# Editing a minibinder against an anti-sigma factor antagonist

The target, an anti-sigma factor antagonist from Leptospiraceae: MEIKTKKIGKHTLVHLNGRLDITHSDEVEAKLADDVQNGDGDIIINLELISYISSSGIRIFVGMVRELDKQGRKLKLCCITPPVKKVFDVVELLDLFEVFETEQEAVNSLSK

The starting binder, a helical protein of 69 residues: NYERELEEEFDSYLADLLEYYDEMTDDERSALIRLFFELVLNLDELSEEEIDRKSREFDRIMNRVKARQ

Predicted structure:
């Protein structure tokens, strides 16, 4: 799993490349743990290179959005691929996340 | 280990939700999705008995959906 992070002011942009199976979901959680617990900006996750998400991937994303919400921070998702969107549609998760078609739209949402 | 085996089982539940979604009633969808999230999000907090009970209820509902096919 490739995980690239970049700061945009206090906010974090994350690019994932691989499969969000059980093992790689743990890698994402570990990589982002400090920012989730101790950061002060929103987190954008670009999913354009992710074509699979497991139950563990769902758990990690729901955990992140809930923790960030407690802190007044947002988890923003962009570029969701069709297979992953189908999963989110079926389990009715899209209402939990701020979802954007493009990365630029997600970044523009940070301007406030 | 036991937690990894449960996560593989929950992945099979997710696969079933994806495959049979259109064949479910609204009540079946609501119940199955709720059970899935209770299992997946609360695994560390649920007792083994609670996990078994929720898993059997998921299986019971999903088996009815599958039997109509």
């Amino acid at each position: 799993m490739e995980i690239k992070t970049k700061k945009i002011g206090k906010h974090t942009l994350v690019h994932l490349n691989g499969r969000l199976d059980i093992t790689h979901s743990d890698e994402v959680e570990a990589k982002l743990a400090d920012d989730v617990q101790n950061g002060d900006g929103d987190i954008i996750i670009n999913l354009e290179l992710i074509s699979y998400i497991s139950s563990s991937g769902i758990r990690i994303f729901v955990g992140m959005v809930r923790e960030l919400d407690k802190q007044g921070r947002k988890l923003k998702l962009c570029c969701i691929t069709p297979p992953v969107k189908k999963v989110f549609d079926v389990v009715e998760l899209l209402d939990l996340f701020e979802v954007f078609e493009t990365e630029q739209e997600a970044v523009n949402s940070l301007s406030k | 280990n036991y937690e990894r085996e449960l996560e593989e089982e929950f992945d099979s539940y997710l696969a079933d939700l994806l495959e049979y979604y259109d064949e479910m009633t609204d009540d079946e969808r609501s119940a199955l999705i709720r059970l899935f999230f209770e299992l997946v999000l609360n695994l560390d907090e649920l007792s083994e008995e609670e996990i078994d009970r929720k898993s059997r209820e998921f299986d019971r509902i999903m088996n009815r959906v599958k039997a109509r096919q």

The site on the target has a hydrophobic patch formed by I58, V62, V87, V90, V91 and L93, beside a polar stretch from S54 to S56. Around these lie target I22, Y52 and the charged R59, R66, K86 and E92. The binder's first helix meets the site through R4, E7, D11, L14, L18 and Y21, and its second through I33, F36, F37, V40 and L41.

Every structure and outcome here is computed, and no binding has been measured. Each round edits the baseline, the best design so far, and is compared with it.

## Round 1: Y21->E/F37->S

Problem: What happens when Y21->E/F37->S removes aromatic rings from both contacting helices?

Solution: The design is predicted to bind more tightly and becomes the baseline. Y21 rested on target V90, whereas E21 forms a salt bridge with target K86. S37 gives up most of the ring's contact with target V91 and L93, while binder L41 now reaches L93 and hydrogen-bonds through its backbone to target R66. The charge pair may help, but neither edit can be credited alone.

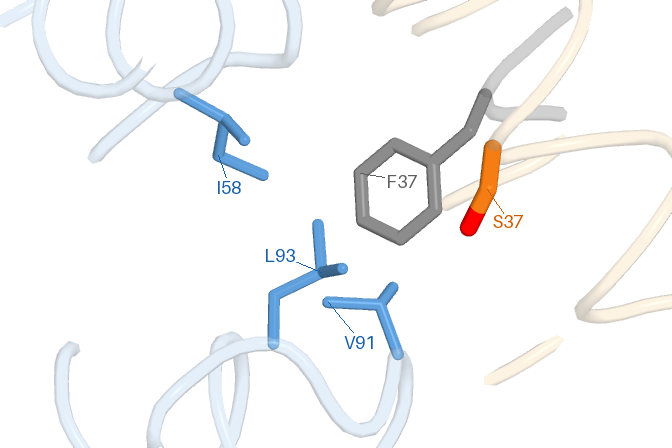
F37->S near target I58, V91 and L93, with the old side chain gray, the new one orange and target residues blue. Each close-up shows one of several predicted models, with close polar atoms joined by dashes; the text follows the consensus of the predictions, so the two can differ.

## Round 2: D11->S/S37->Y

Problem: How does D11->S/S37->Y fare, shortening one side chain and enlarging another?

Solution: It is predicted to bind worse. S11 still hydrogen-bonds to target S55 but loses the aspartate's contact with S54, and Y37 lies against target L93. The missing carboxylate or the bulky ring could be responsible.

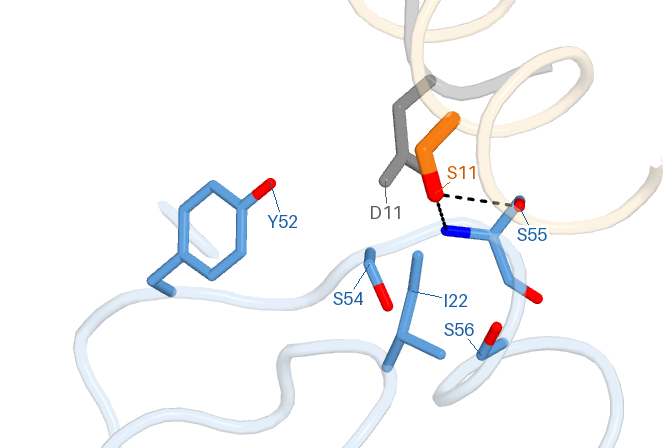
D11->S beside target S54, S55 and S56.

## Round 3: E8->D/E21->T/V40->I

Problem: What comes of E8->D/E21->T/V40->I?

Solution: Predicted binding is about the same, so the baseline stays. Position 8 only grazes target I22 either way, and I40 meets target R59 as valine did. T21 loses the salt bridge to target K86, which suggests that this pairing is dispensable.

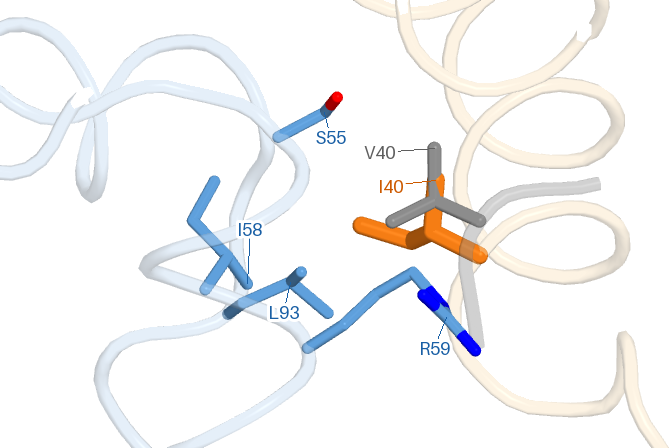
V40->I near target S55, I58 and R59.

## Round 4: D52->E

Problem: Does D52->E, in the binder's third helix, matter?

Solution: Binding is expected to stay much as it is, and the edit is not kept. Neither acid makes lasting contact with the target, and the charge is unchanged.

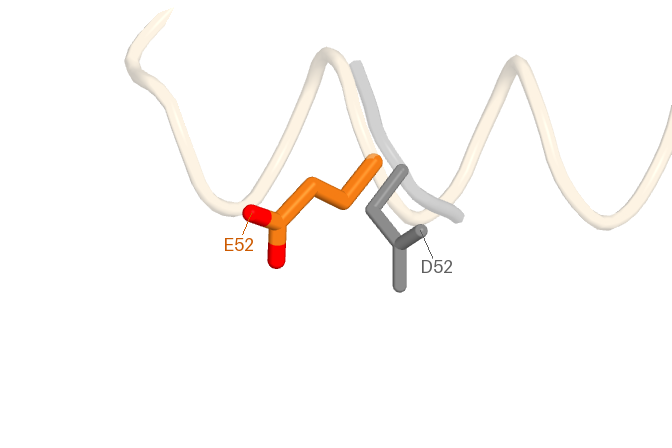
D52->E, with no target residue close enough to draw.

## Round 5: F36->L/V40->A/L41->F

Problem: What does F36->L/V40->A/L41->F do to the second helix's hydrophobic face?

Solution: It is predicted to diminish binding sharply, and the binder cannot be placed reliably. In the baseline, F36 covers target S55 and V91, V40 meets R59, and L41 touches V62 and L93. All the replacements are nonpolar, so shape probably matters as well as greasiness.

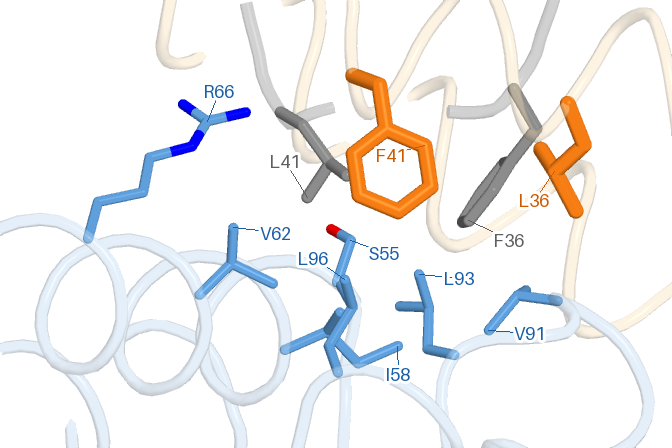
L41->F and F36->L among target S55, V62, V91 and L93.

## Round 6: L18->F/F36->Y

Problem: What is the effect of a new ring and a new hydroxyl in L18->F/F36->Y?

Solution: The pair is expected to hurt. L18 fits against target K86, V87 and V90, but F18 misses V87. Y36 keeps its neighbours and adds a hydrogen bond to target S55, and binder R29 gains a salt bridge with target E92. Extra polar contacts evidently do not guarantee a better prediction.

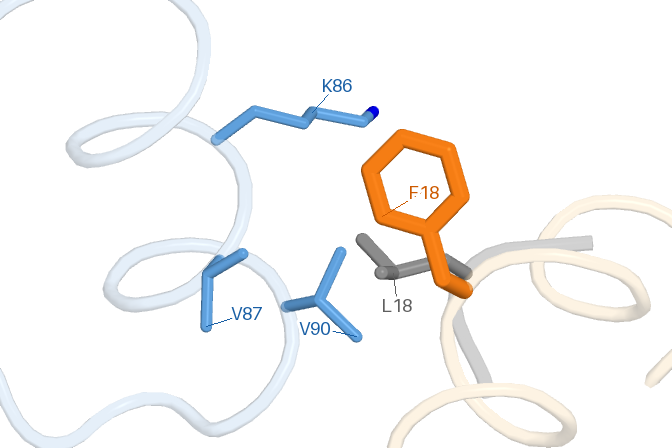
L18->F against target K86, V87 and V90.

## Round 7: D11->W/L18->M

Problem: How does the first helix respond to D11->W/L18->M?

Solution: This design is predicted to bind far more weakly, with no trustworthy docking. Tryptophan is much larger than aspartate and cannot accept its hydrogen bonds from target S55. Flexible methionine may also fit target V87 and V90 less snugly than leucine.

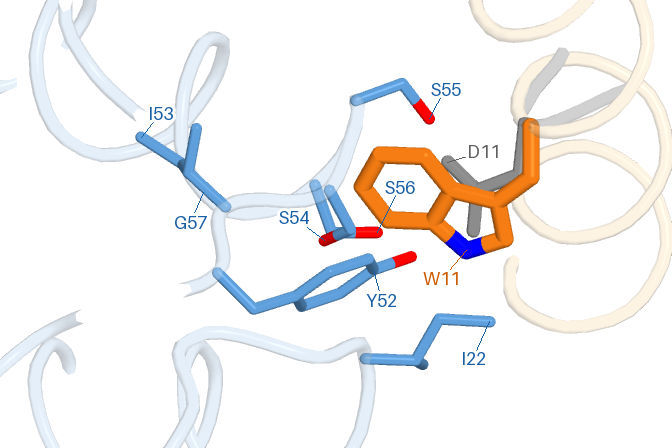
D11->W near target Y52, S54 and S55, with the variant laid onto the earlier design's pose.

## Round 8: F10->Y/L18->H/S37->D

Problem: What follows from making three positions more polar with F10->Y/L18->H/S37->D?

Solution: Weaker binding is predicted. Y10, like phenylalanine, only brushes target S55. H18 retains target K86 but loses V87 and V90, and D37 sets a charge against target L93. Both changes plausibly suit the hydrophobic patch poorly.

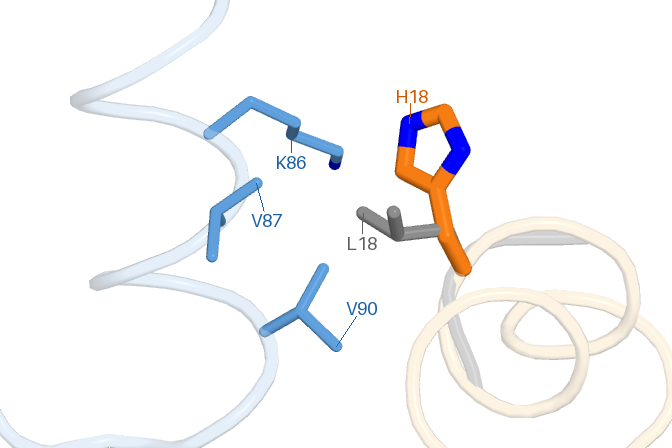
L18->H beside target K86, V87 and V90.

## Round 9: D11->E/E21->T

Problem: Where does D11->E/E21->T leave the design?

Solution: It is predicted to bind about as well as the baseline, which stays. E11 keeps contact with target S54 and hydrogen bonding to S55, and its longer reach adds a bond to target Y52. Binder E7 loses its bond to target S56, and T21 lacks the bridge to target K86. Either acid appears workable at position 11.

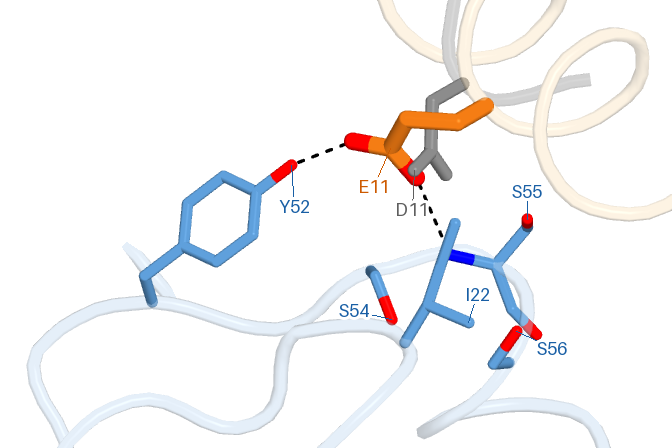
D11->E among target Y52, S54 and S55.

## Round 10: D11->T/L18->R

Problem: What happens when D11->T/L18->R removes an acid and adds a base?

Solution: Binding is predicted to be much worse. T11 preserves the contacts with target S54 and S55, though without a charge. R18 touches only target V87, letting go of K86 and V90. A positive charge near K86 and the loss of hydrophobic cover are likely costs, though threonine may contribute.

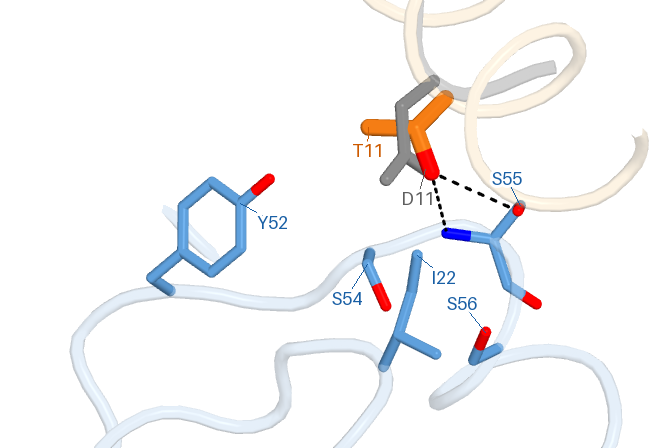
D11->T beside target S54, S55 and S56.

## Round 11: F36->E

Problem: What does F36->E do on its own?

Solution: It is expected to hurt badly. The ring lay across target S55 and V91, which glutamate hardly reaches, and binder L18 slips off target V87. Small gains elsewhere, including a hydrogen bond from binder S37 to the target's V91 backbone, do not compensate. This isolated edit suggests that position 36 needs nonpolar bulk.

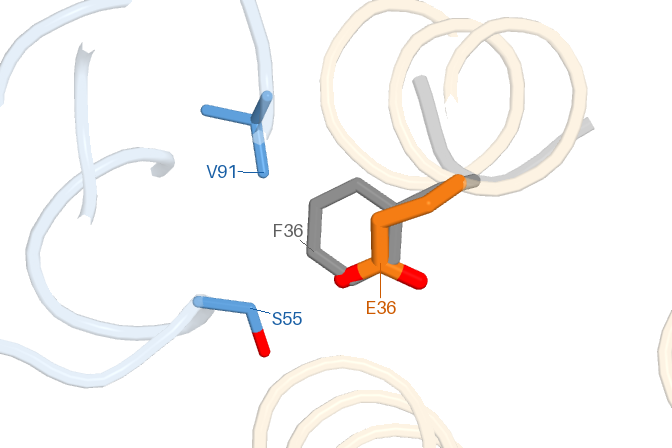
F36->E near target S55 and V91.

## Round 12: E8->P/E21->M/F36->Q

Problem: How does E8->P/E21->M/F36->Q fare?

Solution: Far weaker binding is predicted, and no dependable binding arrangement emerges. Q36 removes the ring from target V91, M21 cannot form a salt bridge with target K86, and proline may distort the first helix. Their shares cannot be separated.

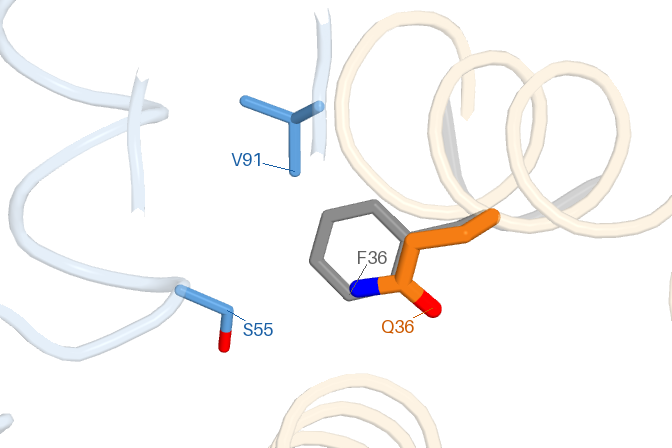
F36->Q near target S55 and V91.

## Round 13: D11->L/L14->Q/N42->D

Problem: What results when D11->L/L14->Q/N42->D swaps polar and nonpolar character along the first helix and adds an acid to the second?

Solution: The set is predicted to diminish binding greatly. L11 touches target S54 but loses the hydrogen bonds to S55, and binder E7 loses its bond to target S56. Q14 bonds to the target backbone at I53 and S55, and D42 pairs with target R66. These gains apparently cannot offset a greasy residue at the serines and a polar one against target V87.

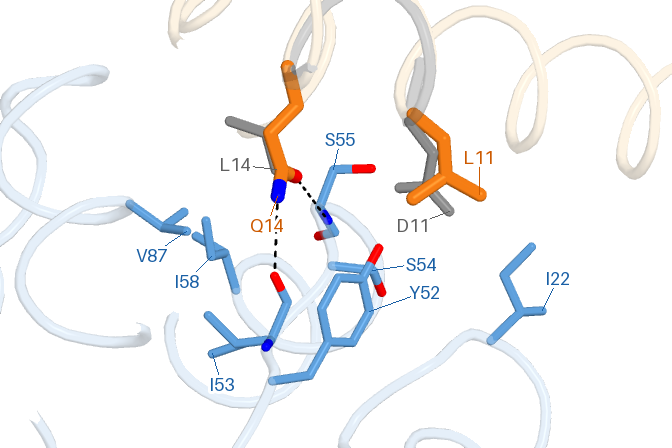
L14->Q and D11->L among target I53, S54, S55 and V87.

## Round 14: S37->L

Problem: What is the effect of S37->L in the second helix?

Solution: It is predicted to boost binding, and it joins the baseline. Serine scarcely reached target L93, whereas leucine sits against it. Binder F36 regains target I58, E21 adds target V90, and L41 shifts from target L93 and R66 toward R59. A medium-sized aliphatic side chain seems to suit this edge of the patch.

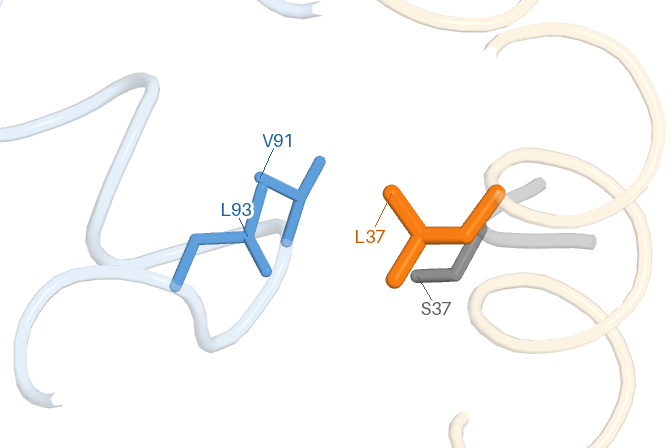
S37->L beside target V91 and L93.

## Round 15: E7->Q

Problem: What happens when E7->Q removes a charge from the first helix?

Solution: Predicted binding is essentially unchanged, and the baseline stays. Q7 loses the salt bridge to target R59, keeps the contact with I22 and the hydrogen bond to S56, and adds a bond to S55. Hydrogen bonding seems sufficient here.

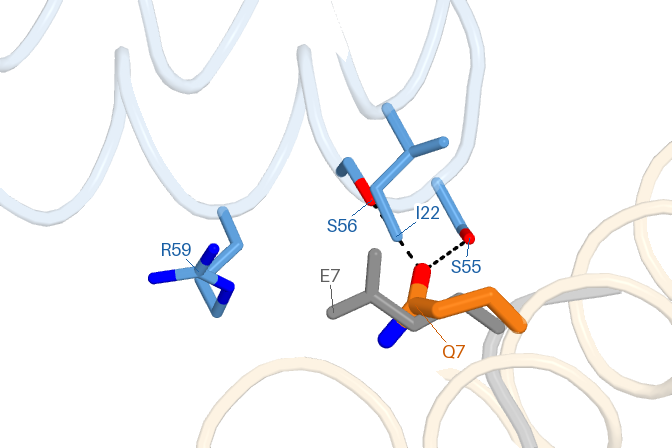
E7->Q among target I22, S55, S56 and R59.

## Round 16: F10->Y/E21->R/F36->Q

Problem: What comes of F10->Y/E21->R/F36->Q?

Solution: The design is predicted to bind much more weakly. Y10, through its backbone, and Q36 both hydrogen-bond to target S55, but the ring's cover of target I58 and V91 is gone. R21 keeps target V90 and loses the bridge to K86. The result fits round 11, although F36 is not isolated here.

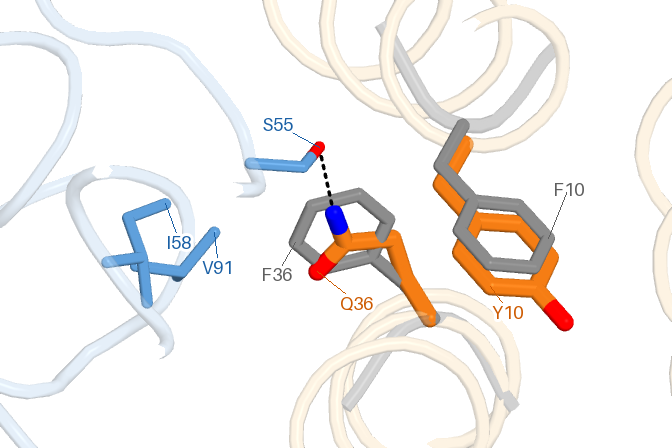
F36->Q and F10->Y near target S55, I58 and V91.

## Round 17: N1->S/E3->R/E7->Q

Problem: How does N1->S/E3->R/E7->Q, at the binder's N-terminal end, play out?

Solution: It is predicted to bind better, and all three edits enter the baseline. Position 1 stays clear of the target. Q7 keeps target I22 and S56 but loses the bridge to R59, while R3, replacing a glutamate with no stable contact, brings a like charge near that same arginine. These contacts do not explain the gain. Since E7->Q alone was neutral, the other edits or the combination presumably account for it.

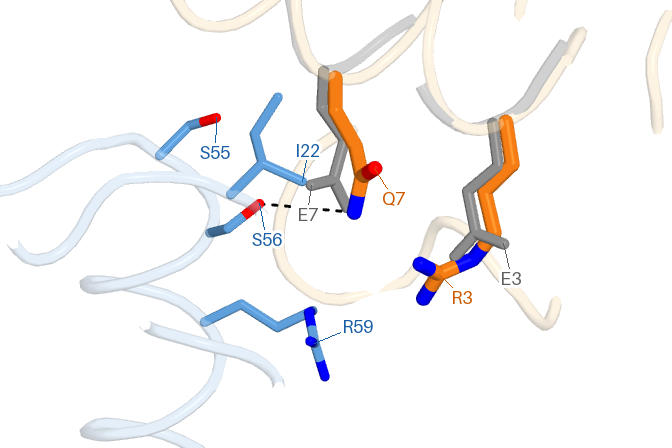
E7->Q and E3->R near target I22, S56 and R59.

## Round 18: L14->H/L18->I/I33->V

Problem: What does L14->H/L18->I/I33->V do at three hydrophobic contacts?

Solution: It is expected to hurt severely. H14 keeps target V87 but loses I58, and binder R4 leaves target I22. I18 and V33 retain their predecessors' partners: target K86, V87 and V90 for the former, V91 and E92 for the latter. The polar histidine is a natural suspect, but subtler changes in shape may also count.

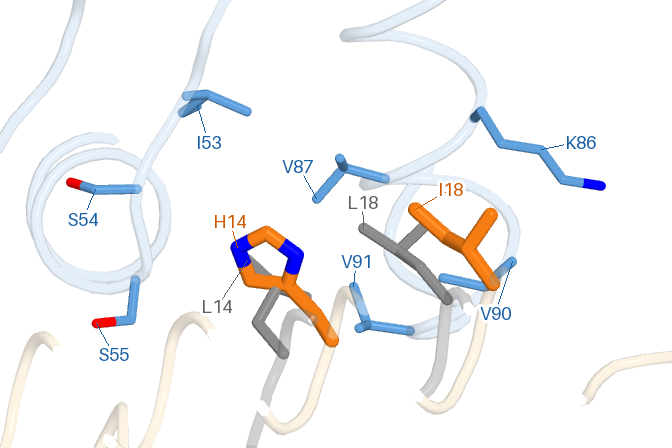
L14->H and L18->I near target S54, K86, V87 and V90.

## Round 19: L17->M

Problem: Does L17->M, on the first helix, make a difference?

Solution: No real change in binding is predicted, so the baseline stands. Both side chains only skim target V90 and V91, which suggests a peripheral position.

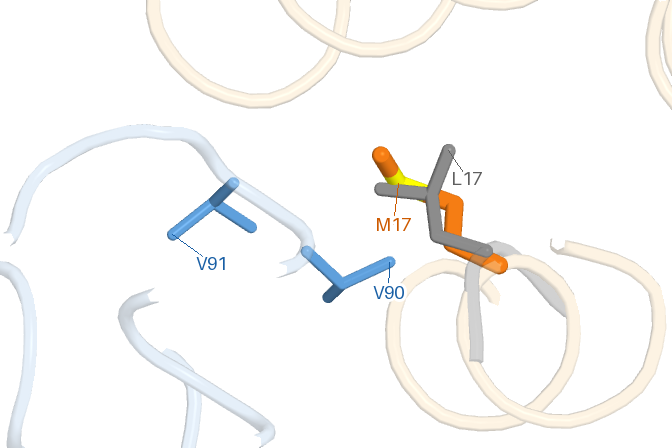
L17->M near target V90 and V91.

## What this target wants

The best design comes from round 17 and carries N1->S/E3->R/E7->Q/Y21->E/F37->L. It is predicted to bind far better than the start, with a confidently modelled interface.

Its sequence: SYRRELQEEFDSYLADLLEYEDEMTDDERSALIRLFLELVLNLDELSEEEIDRKSREFDRIMNRVKARQ

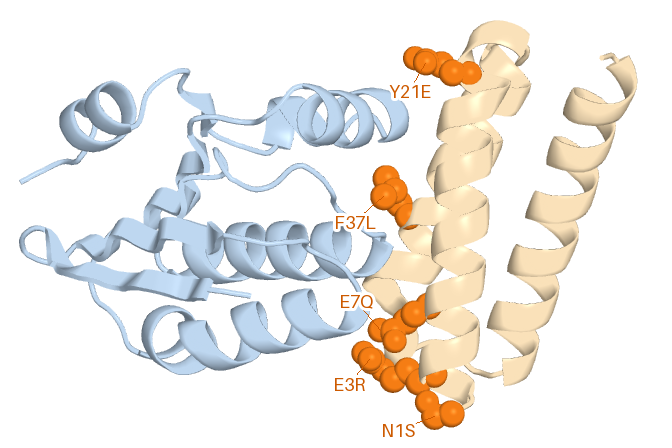
The whole final complex, with the target pale blue, the binder pale orange and side chains that differ from the start shown as orange spheres.

The predictions favor a well-fitted hydrophobic centre. Binder F36 covers target I58 and V91, L14 meets I58 and V87, L18 spans K86, V87 and V90, and L37 rests on L93. Binder I33, V40 and L41 complete the surface. The evidence is most direct for F36 and L37, where single edits were made. Every design replacing L14 or L18 is predicted to bind worse, though always with other edits present.

At the target's serines, the predictions favor an acid at binder position 11 to hydrogen-bond with S55, and glutamine or glutamate at position 7 to bond with S56. Salt bridges to target K86 and R59 appear optional, and conservative edits at binder positions 17 and 52 change little.

The predictions argue against polar or charged side chains on the hydrophobic patch, bulky nonpolar ones at binder position 11, and trading close nonpolar contact for extra hydrogen bonds.